# Side-chain swaps in a minibinder against a Eubacteriales response regulator

The target was a response regulator from Eubacteriales, possibly a single domain of it.

Target sequence: MNILVIDNDPAELERLTACLQEKGADVKVTAFTDPLLAVKYGYNNPVDVVYAKTDMRGLGGEDVARLLRNIHPDIRIELQDT

Starting binder: MEEIIEFILKILAKIDKNEDDEELEEELSELAEKIKKFIPFFHEKGPGYSSLYDAFLFFIAQLLKTKDKKKRRIALKALLEIYKLIAERAAAAQ

Backbone model:
Amino acid sequence: MNILVIDNDPAELERLTACLQEKGADVKVTAFTDPLLAVKYGYNNPVDVVYAKTDMRGLGGEDVARLLRNIHPDIRIELQDT
Amino acid sequence: MEEIIEFILKILAKIDKNEDDEELEEELSELAEKIKKFIPFFHEKGPGYSSLYDAFLFFIAQLLKTKDKKKRRIALKALLEIYKLIAERAAAAQ
Repeated sequence: MNILVIDNDPAELERLTACLQEKGADVKVTAFTDPLLAVKYGYNNPVDVVYAKTDMRGLGGEDVARLLRNIHPDIRIELQDT
Repeated sequence: MEEIIEFILKILAKIDKNEDDEELEEELSELAEKIKKFIPFFHEKGPGYSSLYDAFLFFIAQLLKTKDKKKRRIALKALLEIYKLIAERAAAAQ
């Protein structure tokens, strides 16, 4: 399972990444503080689930979700509002 | 902006029909030129648009790098989504 995590705050990103990695041995978590880099990653790599902070600089979580769903139509979206 | 949307839709229709000719490559280059002309517009709108502009440039580069129909279709649809996001932000700013 390929999980993408996006949050401008490095501390919250690290906390969520660690939490998600405990879900199982077949979980791969890739994390970005920059939402544009996350979209670029999703264009070139498989992504099953995305956890994205709603309020981010530049591209918000809803913007990222729209772009990633265009790339991966079956992607699961989990918006975080902390 | 609506002219660019119609041009993207025309190219998408060609890709769906498997029309892979010299005209298609010229149209992709023309699309890239049309988007470049909007660079001053994005700068005028301020820093809130810089991420959308960088996303534009990324997907244009993908269109020009590859002949893979799946990747081109995805990139063209991404350009449409970015245009919709730009239009939504412009309407909200009033």

All structures and binding changes described here were computed predictions, not measurements.

## p.Asp54Glu/p.Ala55Gly/p.Gln62Ile

The p.Asp54Glu/p.Ala55Gly/p.Gln62Ile mutant was predicted to bind the target less well than its parent, the starting design. All three swaps lay in binder helix 3 and changed the contacts little: Glu54 still rested on target Leu36, Gly55 still grazed it, and Ile62 still met target Tyr43. Glycine may have destabilized the helix, but the contacts offered no explanation.

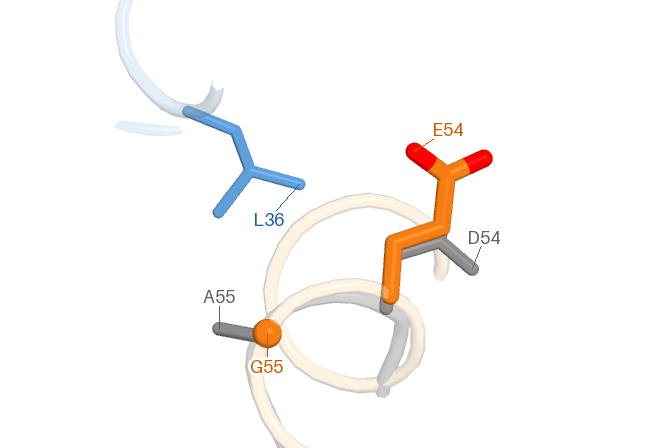
Binder swaps p.Asp54Glu/p.Ala55Gly beside target Leu36, with old side chains in gray, new ones in orange and target residues in blue. These views use one predicted model apiece and draw its polar contacts as dashes; the description keeps to bonds found in a majority of the models.

## p.Ile15Val/p.Glu88Lys

The p.Ile15Val/p.Glu88Lys pair likely disfavored complex formation relative to the parent. Binder position 15, in helix 1, was off the interface. In helix 4, Glu88 had formed a salt bridge with target Arg66, whereas Lys88 found no stable partner, plausibly because like charges repel. Binder Leu52, Asp54 and Leu85 also lost their packing on target Leu59, Leu36 and Arg66, respectively.

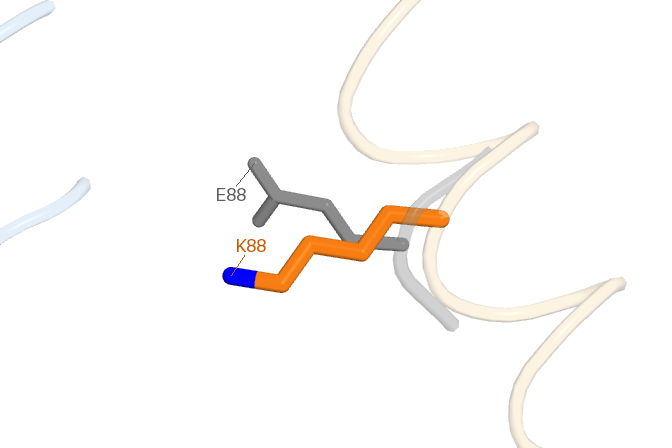
Binder swap p.Glu88Lys, with the old binder laid onto the new pose and no target residue near enough to draw.

## p.Phe59Met/p.Ala75Trp/p.Ile82Ala

The predicted binding outlook for p.Phe59Met/p.Ala75Trp/p.Ile82Ala was strongly negative. In the parent, binder Phe59 lay against target Val39 and Tyr43, while Ala75 and Ile82 in helix 4 brushed target Tyr43 and Leu67, respectively. The mutant could not be placed reliably on the target. Losing an aromatic ring and adding a bulky one near target Tyr43 were both possible causes.

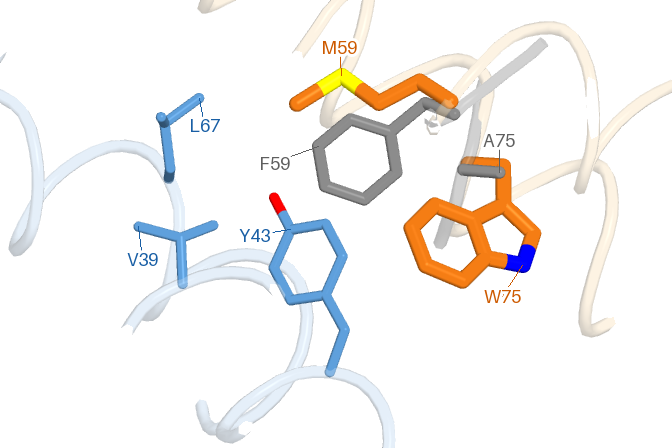
Binder swaps p.Phe59Met/p.Ala75Trp with target Val39, Tyr43 and Leu67.

## p.Leu52Ile/p.Ile74Leu/p.Glu88Asp

The p.Leu52Ile/p.Ile74Leu/p.Glu88Asp mutant was modelled as a much poorer binder than the parent. Each swap looked conservative, yet each left only a glancing contact. Binder position 52 loosened from target Leu59. Position 74, in helix 4, gave up its packing on target Tyr43 and Ile71 and its backbone hydrogen bond to target Asn70. Asp88, a carbon shorter than glutamate, no longer bridged to target Arg66. Shape and reach appeared to matter even within a chemical class.

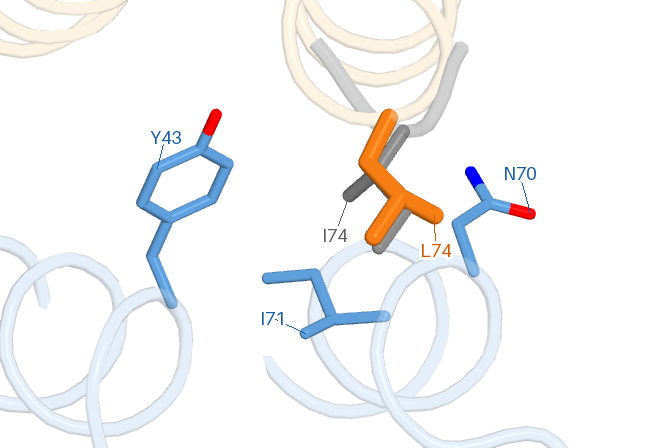
Binder swap p.Ile74Leu with target Tyr43, Asn70 and Ile71.

## p.Ser51Met/p.Ala55Leu

The p.Ser51Met/p.Ala55Leu pair likely favored complex formation, and this mutant became the parent. In binder helix 3, Ser51 had packed only on target Gly58, whereas Met51 also reached Pro35 and Leu59. Ala55 had just skimmed target Leu36, whereas Leu55 settled against both Leu36 and Val39. The larger nonpolar side chains probably covered this hydrophobic patch more fully. Elsewhere, binder Leu85 gained packing on target Leu67, and binder Phe59 lost it on target Val39.

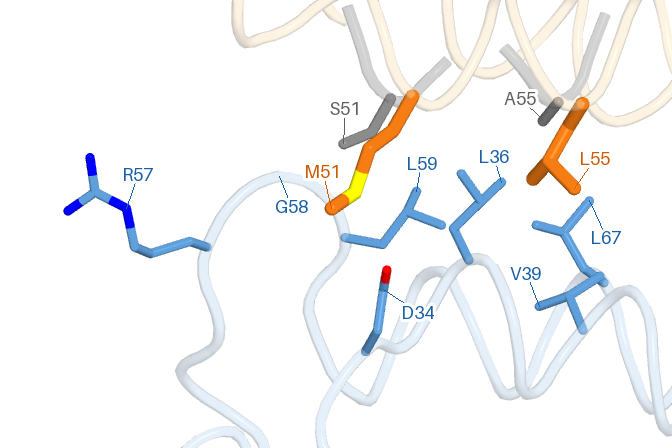
Binder swaps p.Ser51Met/p.Ala55Leu with target residues including Leu36, Val39, Gly58 and Leu59.

## p.Leu55Pro/p.Phe59Trp/p.Lys71Gln

For p.Leu55Pro/p.Phe59Trp/p.Lys71Gln, the computed binding outlook was far worse than the parent's. The swaps replaced binder Leu55, which covered target Leu36 and Val39, along with Phe59 and Lys71, which met target Tyr43 through packing and a backbone hydrogen bond, respectively. No dependable binding arrangement emerged. Proline lacks the amide hydrogen needed within a helix and may have distorted helix 3, although its effect was not isolated.

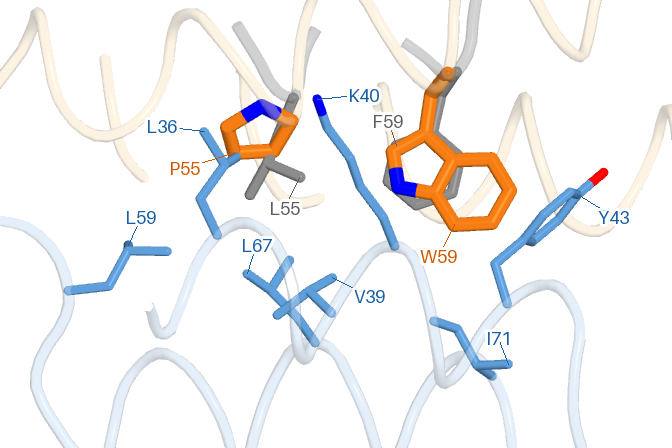
Binder swaps p.Leu55Pro/p.Phe59Trp laid onto the parent's pose, with target residues including Leu36, Val39 and Tyr43.

## p.Leu52Ile/p.Glu81Asp

The p.Leu52Ile/p.Glu81Asp mutant was expected to bind more weakly than the parent. Binder Ile52 again made little contact with target Leu59. In helix 4, Glu81 had formed a salt bridge with target Arg66 and packed on target Leu67. The shorter Asp81 lost both, instead resting against Arg66 and hydrogen-bonding to target Asn70, apparently an inadequate exchange. Binder Met51 gained packing on target Leu36, while binder Ala75 lost it on target Tyr43.

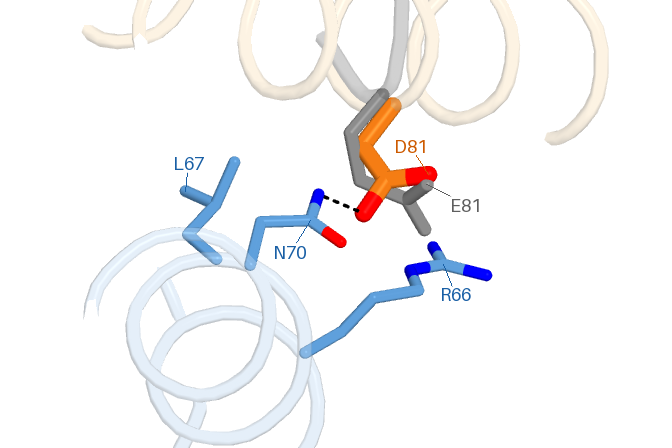
Binder swap p.Glu81Asp with target Arg66, Leu67 and Asn70.

## p.Asp54Glu/p.Phe59Glu/p.Lys84Leu

Together, p.Asp54Glu/p.Phe59Glu/p.Lys84Leu likely made complex formation less favorable. Binder positions 54 and 84 kept their contacts, the first with target Leu36 and the second, faintly, with target Arg66. Glu59 still met target Tyr43, but binder Phe58, Gln62 and Lys71 lost their hold on that residue. New contacts from binder Ala78 to target Tyr43 and from the Lys77 backbone to target Asn70 apparently did not compensate. A carboxylate probably suited this aromatic cluster poorly.

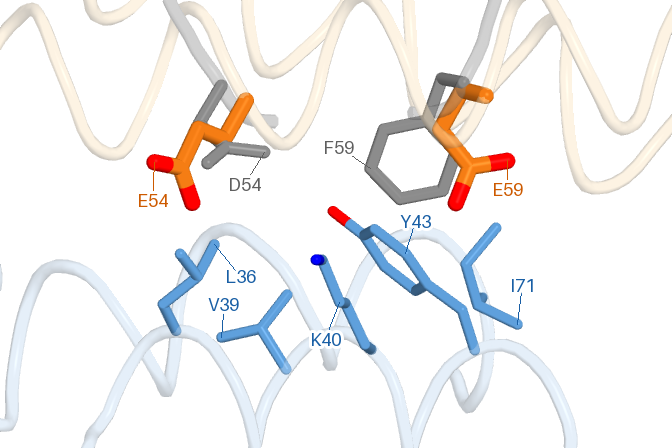
Binder swaps p.Asp54Glu/p.Phe59Glu with target residues including Leu36, Val39 and Tyr43.

## p.Ile5Lys/p.Lys71Arg/p.Leu85Ile

The predicted binding outlook for p.Ile5Lys/p.Lys71Arg/p.Leu85Ile was positive, and all three swaps were carried forward. Binder Arg71, in helix 4, kept the backbone hydrogen bond to target Tyr43 and added packing on it, a hydrogen bond to its backbone and another to target Asn44. Ile85 stayed on target Asp63 and Leu67 but left Arg66, and position 5, in helix 1, made no steady contact. Arginine's broad, donor-rich end group offered a plausible, though unisolated, explanation.

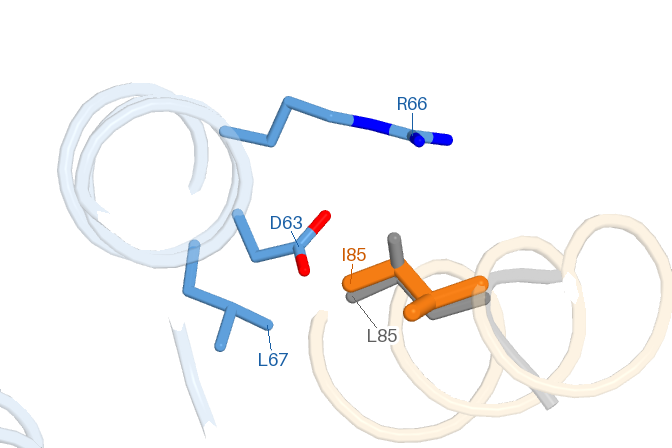
Binder swap p.Leu85Ile with target Asp63, Arg66 and Leu67.

## p.Lys10Glu/p.Lys34Arg/p.Tyr83His

The p.Lys10Glu/p.Lys34Arg/p.Tyr83His mutant was predicted to be a better binder than the parent and replaced it. These binder positions, in helices 1, 2 and 4, respectively, had no lasting contact with the target before or after the swaps. The contacts therefore did not explain the gain.

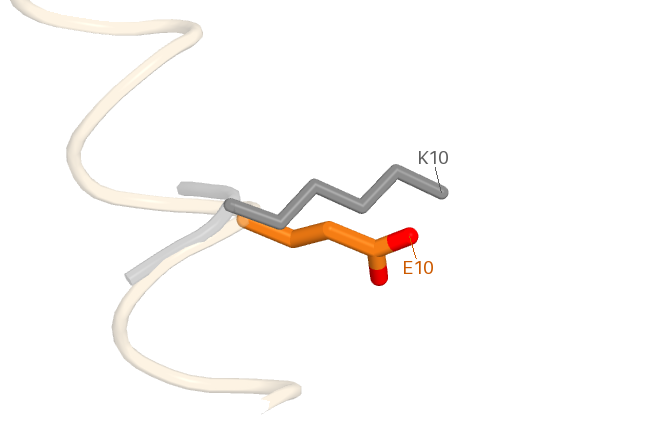
Binder swap p.Lys10Glu, with no target residue near enough to draw.

## p.Leu55Thr/p.Phe59His/p.Ile82Met

The p.Leu55Thr/p.Phe59His/p.Ile82Met combination likely disfavored complex formation by a wide margin. In this parent, binder Leu55 and Phe59 both packed on target Val39, and neither replacement did. Thr55 lay on target Leu36 and Leu59, His59 packed on and hydrogen-bonded to target Tyr43, and Met82 moved closer to target Leu67. Binder Asp54 also left target Leu36, and binder Arg71 lost its hydrogen bonds with target Tyr43. The new contacts seemingly could not make up for uncovering Val39 and loosening these neighbors.

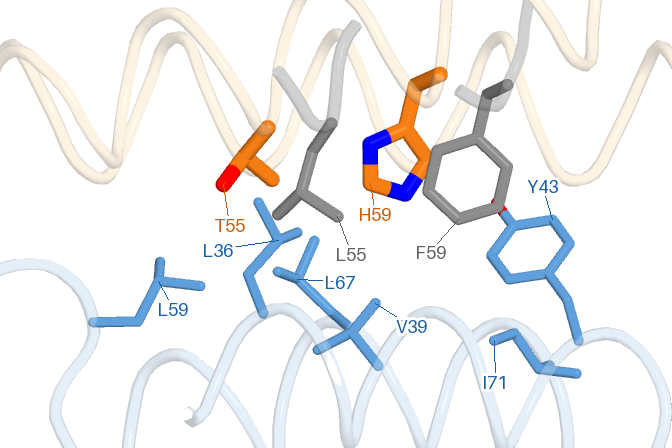
Binder swaps p.Leu55Thr/p.Phe59His with target residues including Leu36, Val39, Tyr43 and Leu59.

## p.Tyr49Phe/p.Glu81Ser/p.Lys84Asp

The modelled binding outlook for p.Tyr49Phe/p.Glu81Ser/p.Lys84Asp was negative. Binder position 49, in helix 3, remained off the interface. Ser81 hydrogen-bonded to target Asn70 but lacked glutamate's salt bridge to target Arg66 and its packing on Arg66 and Leu67. Asp84 removed a like charge from beside target Arg66 yet scarcely reached it, and binder Lys77 gained packing on target Asn70. These changes apparently did not offset the lost interactions.

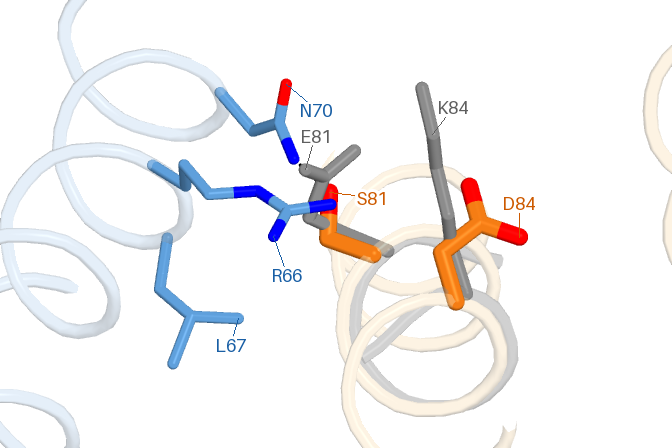
Binder swaps p.Glu81Ser/p.Lys84Asp with target Arg66, Leu67 and Asn70.

## p.Glu19Asp/p.Arg73Gln/p.Glu81Ser

The p.Glu19Asp/p.Arg73Gln/p.Glu81Ser mutant was computed to be a weaker binder than the parent. Binder positions 19, in a loop, and 73, in helix 4, never held the target steadily. Ser81 only brushed target Leu67 and Asn70, without the bridge to target Arg66. As the sole interface swap, it was the likeliest cause.

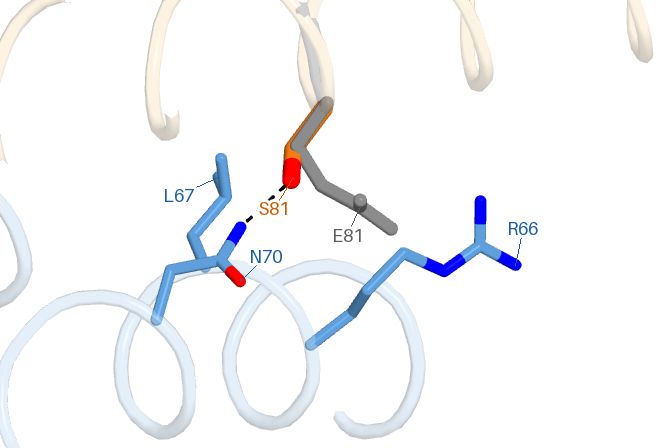
Binder swap p.Glu81Ser with target Arg66, Leu67 and Asn70.

## p.Glu81Ser/p.Ile82Val

The p.Glu81Ser/p.Ile82Val pair likely hindered complex formation relative to the parent. Binder Val82 grazed target Leu67 much as isoleucine had, while Ser81 again lacked the charge and length to engage target Arg66. Binder Phe59 also lost its packing on target Val39.

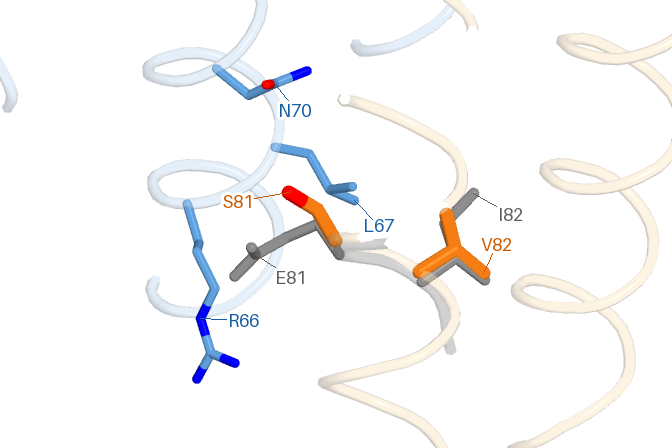
Binder swaps p.Glu81Ser/p.Ile82Val with target Arg66, Leu67 and Asn70.

## p.Ala78Ser/p.Glu81Ser

For p.Ala78Ser/p.Glu81Ser, the predicted binding outlook was poorer than the parent's. Binder Ser78, in helix 4, added only a faint touch on target Ile71 to alanine's light contacts with Leu67 and Asn70. Ser81 hydrogen-bonded to target Asn70 in place of the Arg66 salt bridge. Binder Ala75 and Ile85 lost their packing on target Tyr43 and Leu67, respectively. Repeated losses with different accompanying swaps suggested that binder Glu81 mattered.

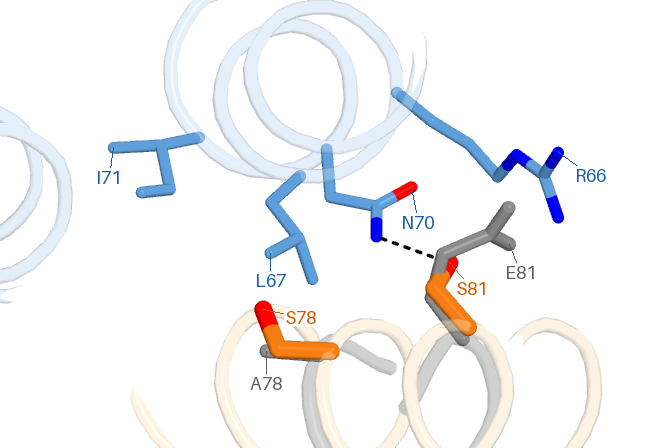
Binder swaps p.Ala78Ser/p.Glu81Ser with target Arg66, Leu67, Asn70 and Ile71.

## p.Met51Glu/p.Leu55Tyr/p.Glu88Gln

The p.Met51Glu/p.Leu55Tyr/p.Glu88Gln mutant was predicted to bind less well than the parent. Binder Glu51 hydrogen-bonded to the backbone of target Gly58 but lost methionine's packing on Leu36 and Leu59. Tyr55 kept target Leu36 and Val39, reached Leu59 and Leu67, and hydrogen-bonded to the Leu36 backbone. Neutral Gln88 could not form the salt bridge to target Arg66. Binder Asp54 left target Leu36, and binder Ile85 shifted from target Leu67 to Leu59. Any benefit from tyrosine may have been masked by the other swaps.

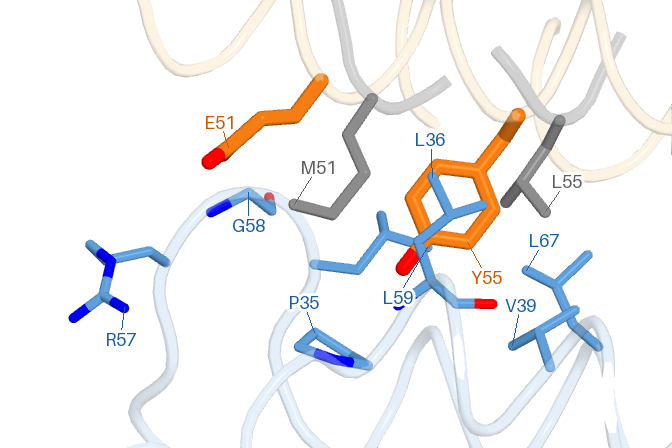
Binder swaps p.Met51Glu/p.Leu55Tyr with target residues including Leu36, Val39, Gly58, Leu59 and Leu67.

## p.Arg71Lys/p.Lys77Leu

The p.Arg71Lys/p.Lys77Leu pair likely disfavored complex formation. Binder Lys71 retained hydrogen bonds from its backbone to target Tyr43 and to target Asn44, but lost arginine's packing on Tyr43 and its bond to that residue's backbone. Position 77 stayed in marginal contact with target Asn70, to which binder Glu81 gained a hydrogen bond. The result supported arginine at binder position 71, although the second swap may have contributed.

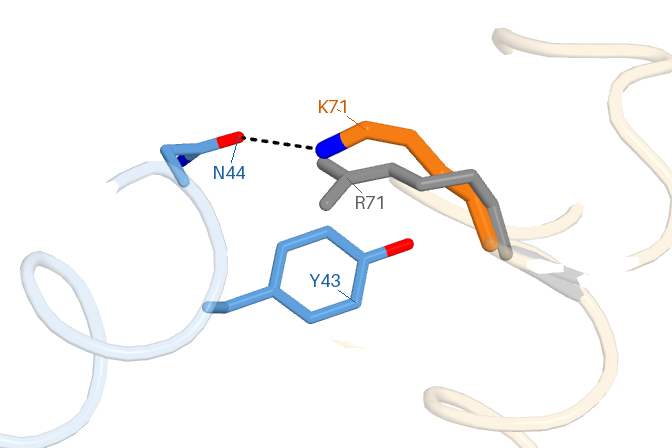
Binder swap p.Arg71Lys with target Tyr43 and Asn44.

## Final design and target preferences

The best design overall carried p.Ile5Lys/p.Lys10Glu/p.Lys34Arg/p.Ser51Met/p.Ala55Leu/p.Lys71Arg/p.Tyr83His/p.Leu85Ile. It was predicted to bind far better than the starting design, through a confidently modelled interface.

Final binder: MEEIKEFILEILAKIDKNEDDEELEEELSELAERIKKFIPFFHEKGPGYSMLYDLFLFFIAQLLKTKDKKRRRIALKALLEIHKIIAERAAAAQ

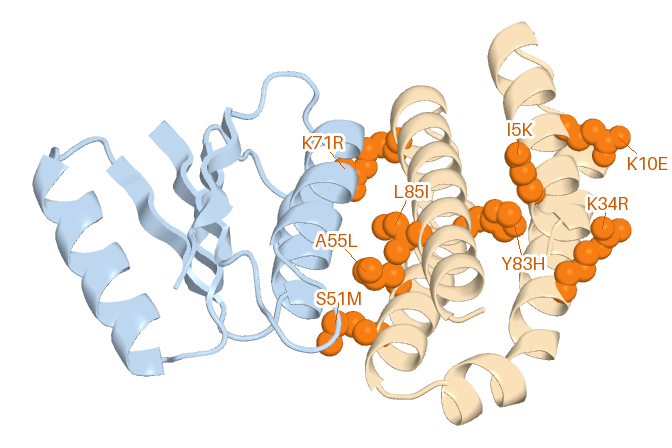
The whole final complex, with the target in pale blue, the binder in pale orange and side chains that differ from the start as orange spheres.

Binder helices 3 and 4 carried the interface. Because swaps were always combined, the preferences at individual positions remained inferences.

Over target Leu36, Val39, Gly58 and Leu59, the predictions favored sizeable nonpolar side chains: binder Met51, Leu52 and Leu55, with Asp54 alongside. Around target Tyr43, they favored keeping binder Phe58, Phe59, Gln62, Ile74 and the small Ala75, together with an arginine at 71 that could both pack and donate hydrogen bonds.

At target Arg66, the predictions favored long acidic side chains, binder Glu81 and Glu88. Nearby, binder Ile85 covered target Asp63 and Leu67, and binder Arg89, which was never varied, formed a salt bridge with target Asp63 and a hydrogen bond to the Gly58 backbone.

The predictions argued against shortening or neutralizing either glutamate, placing a positive charge at binder position 88, replacing Phe59, or putting glycine, proline or threonine at 55. They also argued against exchanging leucine and isoleucine at binder positions 52 and 74, and against trading a salt bridge or nonpolar packing for a new hydrogen bond.